User: The target is an Acb2/Tad1 hairpin domain-containing protein: MAGELSETNREKNMSEAKPQDGTTVKGYRTLSPGDIERMNRLKGVSRHFCNLHDTEREHVNDELSATGNHSAEANEAARCLAIARTKMQEACMWACRAVARPDADC

The starting design is a 69-residue minibinder: MSPEELFASLAIEDQDDFRFLMYLVSEAPSRYLKKFFLKGFKEWAEENIEDEDDRRKLKEMAQYYLERA

Predicted complex (target, then binder):
């Protein structure tokens, strides 16, 4: 039972609850096992999307090859998928930051 | 039940997953990509969420936004 933390999901609905009302202090760089598990879950979701992206990218590339790059729909899909991977990485970073609250404000 | 009520009833880890999804959807530059994320999330939830109630709620919430994407 490592990493007892004062964070609760009620407190996480806000950006940060100050300890004036009670010592619900966000852990700075000290992550609880619960925080780590939440972040690992988010990374798992992100990995799932990356796998779906790679699979869909292969399908789109196969269609473009079969049509000599003449499918307008497939070309738009390829453009969208090229952007999506960066967005997925950014989303994972922000979601993990929301759990871990890396800024020290106490 | 509204998406907000369903969300509030989820376990924290399942809320995290849905919040992540909605961030992706909000950042997606096209309807195609919004639908891609929403459909992919339903598949992920079906394969990975052990709690039957939360699995159903997550899929219903994602479907709600998929129909409106």
């Amino acid at each position: 039972m490592a990493g007892e933390l004062s964070e609760t999901n009620r407190e996480k609905n806000m950006s940060e609850a100050k300890p004036q009302d009670g010592t619900t202090v966000k852990g700075y760089r000290t992550l609880s096992p619960g925080d780590i598990e939440r972040m690992n879950r988010l990374k798992g979701v992100s990995r799932h999307f990356c796998n779906l992206h790679d699979t869909e990218r292969e399908h789109v590339n196969d269609e473009l090859s079969a049509t000599g790059n003449h499918s307008a729909e497939a070309n738009e899909a390829a453009r969208c998928l090229a952007i999506a991977r960066t967005k997925m990485q950014e989303a994972c970073m922000w979601a993990c930051r929301a759990v871990a609250r890396p800024d020290a404000d106490c | 039940m509204s998406p907000e009520e369903l969300f509030a009833s989820l376990a924290i880890e399942d809320q995290d997953d849905f919040r992540f999804l909605m961030y992706l959807v909000s950042e997606a530059p096209s309807r195609y990509l919004k639908k891609f994320f929403l459909k992919g999330f339903k598949e992920w939830a079906e394969e990975n969420i052990e709690d039957e109630d939360d699995r159903r709620k997550l899929k219903e919430m994602a479907q709600y936004y998929l129909e409106r994407a």

Where do they meet?

Expert: The binder's second and third helices lie on a helical site. Target Val45, Phe49, Met88 and Ala91 form its hydrophobic middle, bordered by Arg38, Arg41, His48, Glu56 and Lys87. All structures and binding effects here are computed, not measured.

User: Binder Tyr23 rests on target Ala91, and binder Glu27 forms a salt bridge with target Lys87. Does Y23L with E27I favour binding or disfavour it?

Expert: The prediction strongly disfavours it. No reliable bound arrangement emerges. Losing the ring or the charge pair could be responsible.

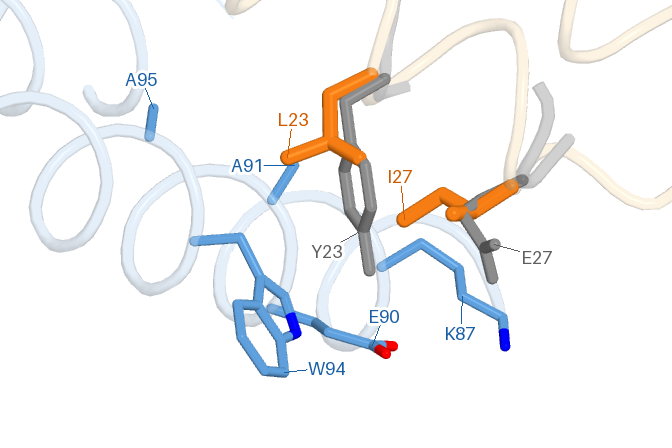
Y23L and E27I near target Lys87 and Ala91, with old side chains gray, new ones orange and target residues blue. The close-ups each come from a single predicted structure, whose polar contacts are dashed; the text follows the consensus of the predictions, so the two can differ.

User: Binder Glu13 and Ile49 graze target Arg41, the former also Arg38. Could E13W with I49W give a tighter hold?

Expert: No, a far looser predicted hold, with no trustworthy placement. Two bulky rings may suit this charged edge poorly.

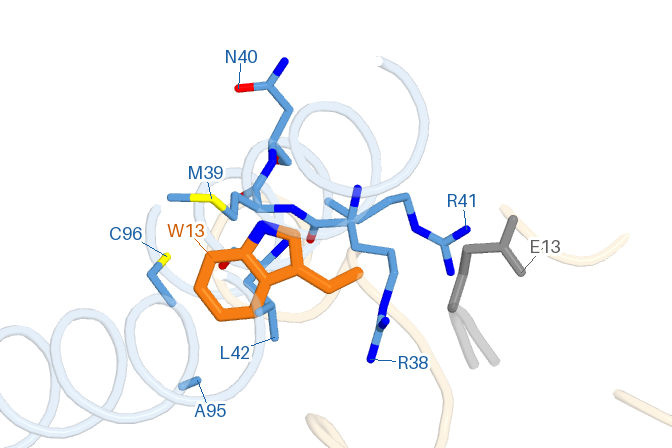
E13W overlaid on the earlier pose, near target Arg38 and Arg41.

User: Binder Arg19 sits near another positive charge, target Arg38. Is R19V likely to strengthen binding?

Expert: No, it probably weakens it. Valine finds no steady partner, and binder Asp17 loses contact with target Val45. Its lower helix propensity may outweigh any relief from repulsion.

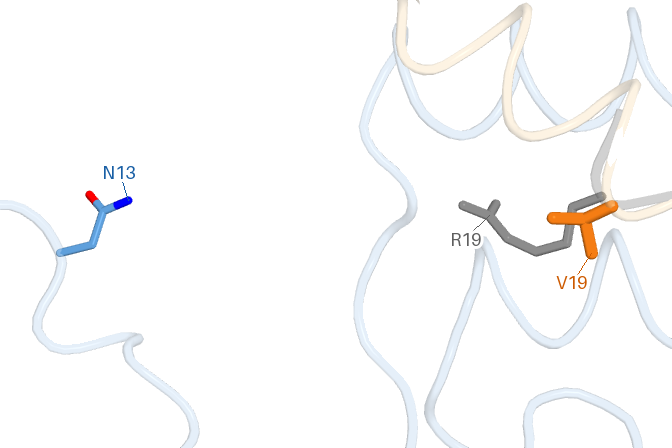
R19V with target Asn13.

User: Binder Asp17 pairs with target Arg41 and touches Val45, while binder Leu21 skims target Phe49. Does D17N with L21R favour binding?

Expert: It is predicted to disfavour it heavily, leaving the docking uncertain. Removing an acid and bringing charge toward the hydrophobic middle are both plausible costs.

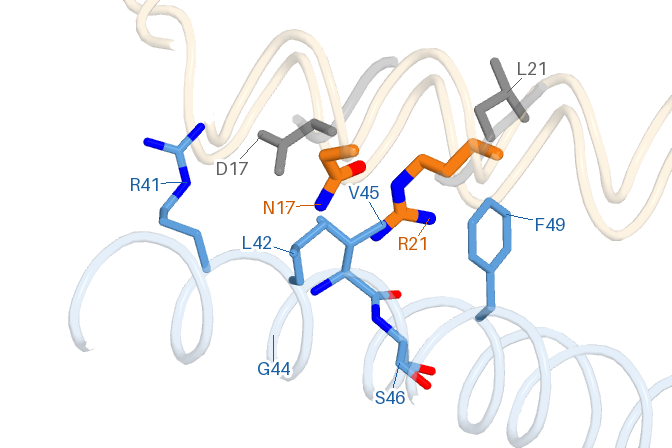
D17N and L21R overlaid on the earlier pose, near target Arg41, Val45 and Phe49.

User: Glu43, in the binder's third helix, leans on target His48. Could E43S tighten the hold?

Expert: Yes, the modelled hold is far tighter, and this variant becomes the incumbent, the design to build on. Binder Ser43 hydrogen-bonds to target His48, and binder Trp44 adds a backbone hydrogen bond to it. The shorter side chain probably lets the histidine settle closer.

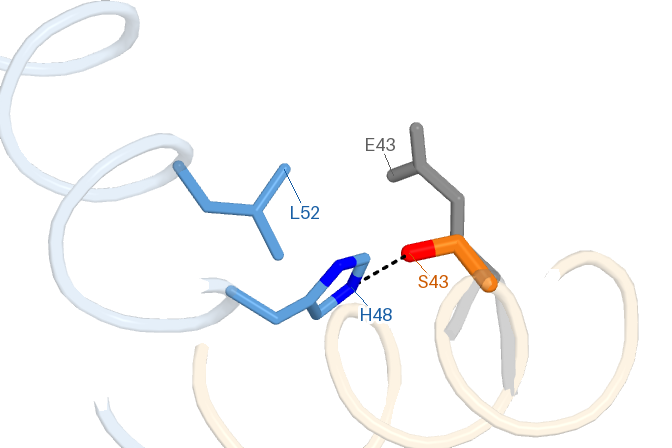
E43S beside target His48 and Leu52.

User: Binder Gly40 makes a backbone hydrogen bond to target His48. Is G40A likely to strengthen binding?

Expert: No, it probably weakens it greatly. Alanine meets target Phe49, but that hydrogen bond goes, along with contacts to target Leu42, Val45 and Leu81. In this design, the methyl may shift how the helices sit.

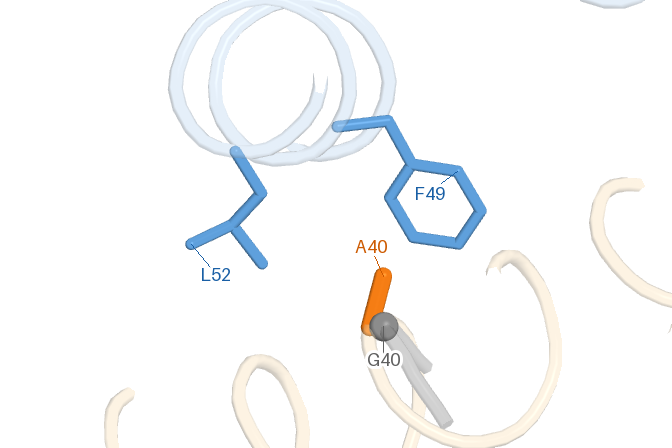
G40A beside target Phe49 and Leu52.

User: Binder Asp14 pairs with target Arg41, and binder Leu33 touches target Ala84. Does D14N with L33I favour binding or disfavour it?

Expert: It sharply disfavours it in the prediction, which yields no dependable complex. This pair alone cannot show which substitution is responsible.

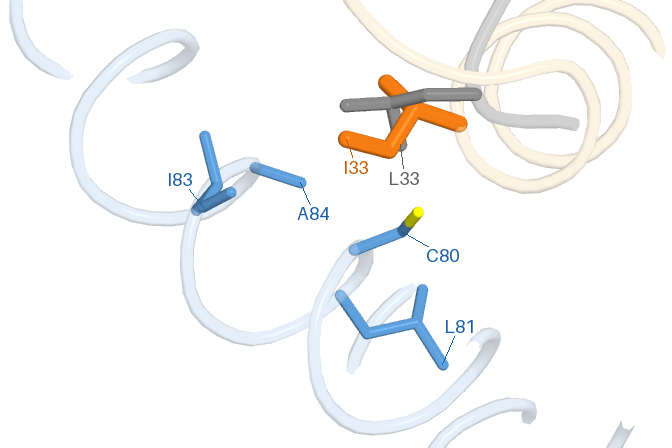
L33I overlaid on the earlier pose, near target Cys80, Leu81 and Ala84.

User: Could D14N alone, at that salt bridge to target Arg41, give a tighter hold?

Expert: No, a far looser hold is expected, again without a clear docking. Asparagine is similar in size but neutral, so the charge seems essential. This suffices to explain the previous result.

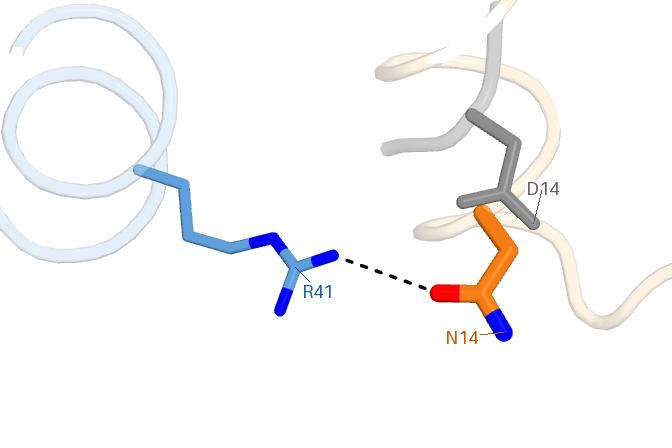
D14N beside target Arg41.

User: Binder Phe37 lies against target Phe49 and Met88. Is F37M likely to strengthen binding?

Expert: No, it probably weakens it severely, and the binder cannot be placed reliably. Flexible methionine is hydrophobic too, suggesting that the ring's shape matters.

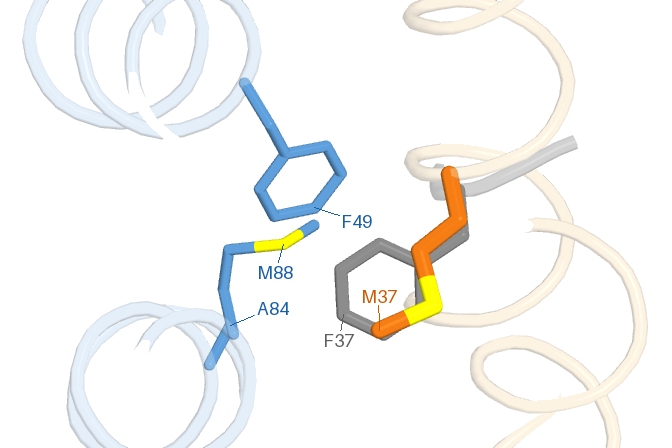
F37M among target Phe49, Ala84 and Met88.

User: Binder Ile12 rests against target Arg38. Does I12E favour binding or disfavour it?

Expert: The prediction strongly disfavours it. Glutamate finds no lasting partner, while binder Asp16 and Asp17 lose their contacts with target Leu42 and Val45. Isoleucine may help seat the helix in this design.

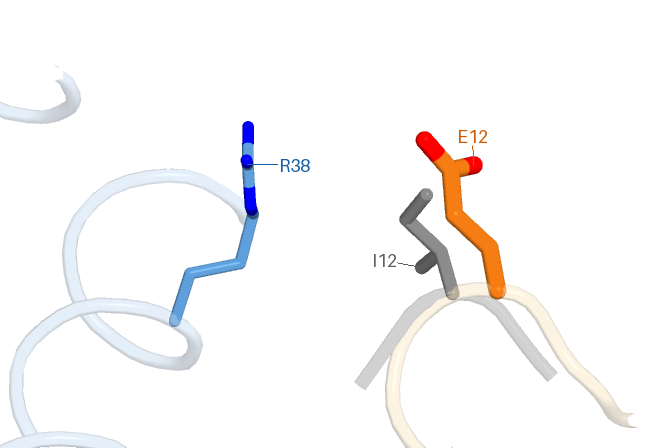
I12E beside target Arg38.

User: Binder Phe20 nestles among target Leu42, Val45, Ser46, Ala91, Cys92 and Ala95, and binder Leu33 touches target Ala84. Could F20Y with L33I tighten the hold?

Expert: Yes, the predicted hold is tighter, and both join the incumbent. Binder Tyr20 hydrogen-bonds to target Ser46 and the Met88 backbone, while binder Ile33 adds contacts with target Cys80 and Leu81. Either the polar bonds or the broader packing could account for the gain.

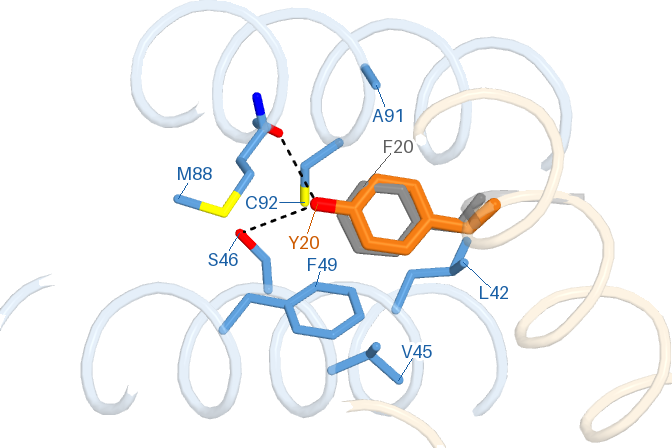
F20Y among target Ser46, Phe49, Met88 and Ala91.

User: Binder Phe37 now touches target Phe49, Ala84 and Met88. Is F37R likely to strengthen binding?

Expert: No, predicted binding is much weaker, with no credible placement. Burying a charge in this hydrophobic patch is probably costly, as is losing the ring.

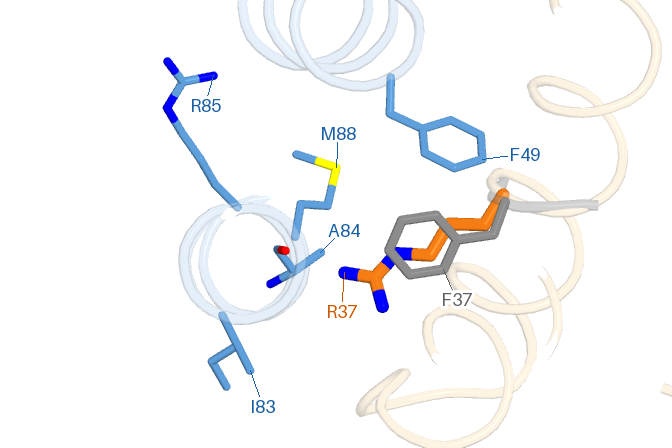
F37R overlaid on the earlier pose, near target Phe49, Ala84 and Met88.

User: Binder Tyr20 hydrogen-bonds to target Ser46 and Met88, and binder Gly40 to target His48. Does Y20F with G40A favour binding or disfavour it?

Expert: Neither, the prediction suggests, so the incumbent stays. Those bonds go, but phenylalanine keeps most of the packing and alanine meets target Phe49. This variant differs from the earlier G40A variant only by binder Ile33, which apparently makes alanine easier to accommodate.

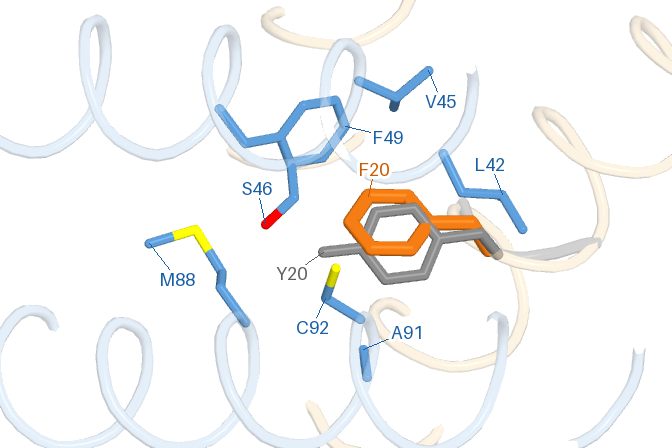
Y20F among target Ser46, Phe49 and Met88.

User: Binder Tyr23 touches target Ala91, and binder Gly40 still bonds to target His48. Could Y23R with G40A give a tighter hold?

Expert: No, a looser one is computed. Arginine reaches target Ala91 and Trp94, and alanine meets target Phe49. However, binder Glu27 loses its salt bridge to target Lys87 and nears the target's like-charged Glu90, which may contribute.

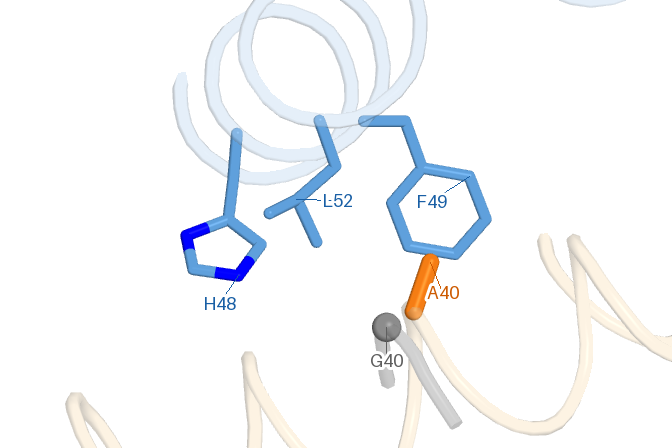
G40A near target His48, Phe49 and Leu52.

User: Binder Ile12 touches target Arg38, and binder Asp17 engages target Arg41 and Val45. Is I12E with D17S likely to strengthen binding?

Expert: No, it is probably neutral, and neither is kept. This time glutamate forms a salt bridge with target Arg38, while serine only brushes the target. One charge pair may compensate for the other, though the incumbent also differs from when I12E stood alone.

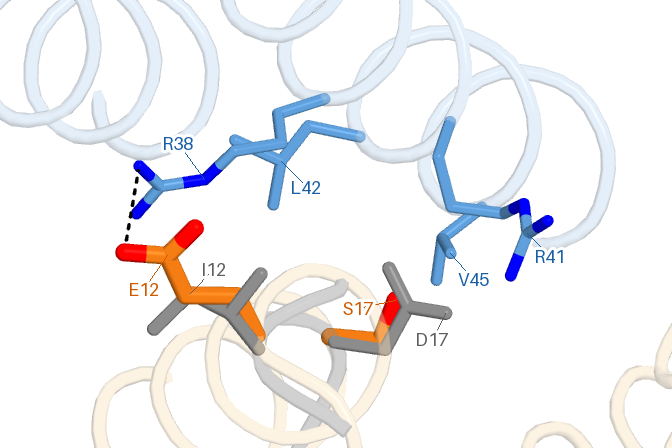
I12E and D17S near target Arg38, Arg41 and Val45.

User: Binder Tyr23 rests on target Ala91, and Ile49, in a binder loop, grazes target Arg41. Does Y23R with I49V favour binding or disfavour it?

Expert: The prediction favours it, making this the incumbent. Arginine adds contact with target Trp94, a suitable partner for its flat, charged tip, although binder Glu27 loses its salt bridge. Valine still hardly reaches target Arg41. The pair does not separate their contributions.

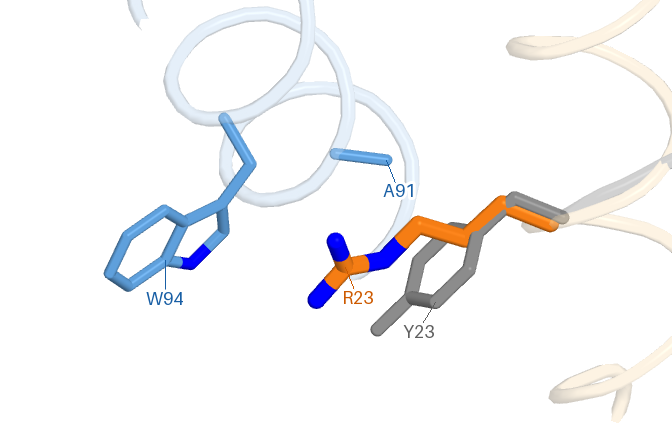
Y23R beside target Ala91 and Trp94.

User: Binder Gly40 retains its bond to target His48. Could G40A tighten this incumbent's hold?

Expert: No, the modelled hold stays similar, so glycine remains. New packing on target Phe49 may offset the lost bond. Only binder Val49 distinguishes this variant from the unfavourable Y23R with G40A, suggesting that valine helps, though its contacts do not explain how.

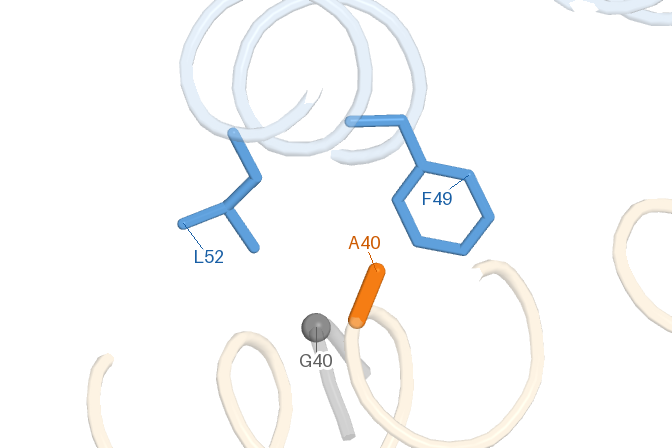
G40A beside target Phe49 and Leu52.

User: Binder Glu13 now touches target Arg41, which binder Asp17 still pairs with. Is E13D with D17Y likely to strengthen binding?

Expert: No, it probably weakens it greatly, leaving no convincing complex. Since serine is tolerated at binder position 17 alongside I12E, tyrosine's bulk or an uncompensated loss of charge may matter. Shortening binder Glu13 could also contribute.

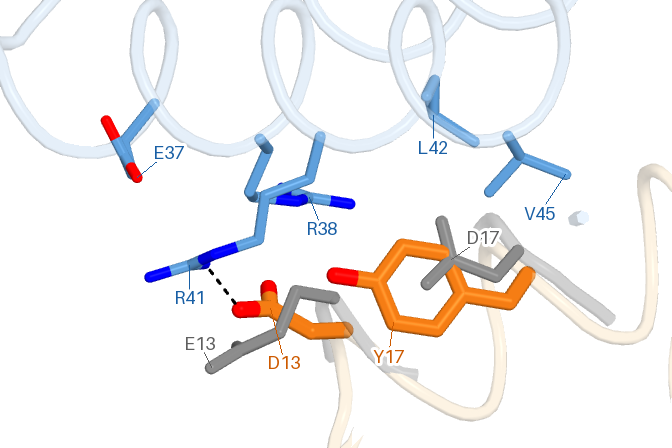
E13D and D17Y near target Arg38, Arg41 and Val45.

User: Which design comes out best, and what does this target want from a binder?

Expert: The best carries F20Y, Y23R, L33I, E43S and I49V. Its interface is confidently modelled, and it is predicted to bind far better than the start.

Its sequence is: MSPEELFASLAIEDQDDFRYLMRLVSEAPSRYIKKFFLKGFKSWAEENVEDEDDRRKLKEMAQYYLERA

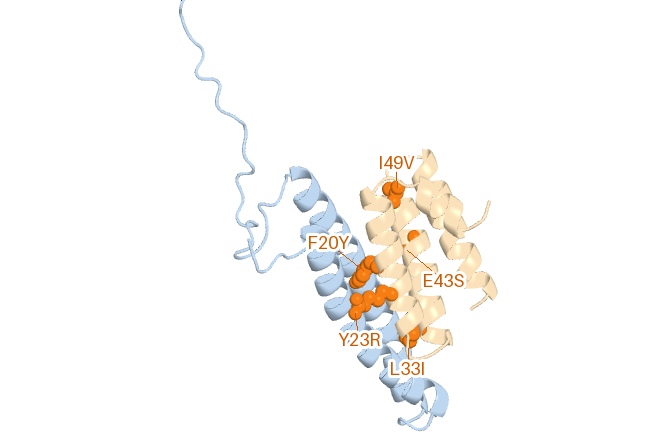
The final complex, with the target pale blue, the binder pale orange and substituted side chains as orange spheres.

The predictions favour acidic binder residues facing target Arg38 and Arg41. Binder Asp14 has the clearest support, with Asp16 and Asp17 supplying further salt bridges. Over the hydrophobic middle, they favour aromatic rings at binder positions 20 and 37, accompanied by Leu24 and a branched Ile33.

Beside target His48, they favour a small hydrogen-bonding residue, binder Ser43, the clearest single gain, with binder Gly40 and Trp44 bonding to the same histidine. Binder Arg23 and Val49 are favoured together.

They argue against neutralising binder Asp14, replacing binder Phe37 with a flexible or charged side chain, putting valine at position 19, and, less certainly, adding bulky rings near the target's arginines. G40A and I12E range from very costly to neutral depending on the surrounding sequence, so each needs judging in the design that carries it.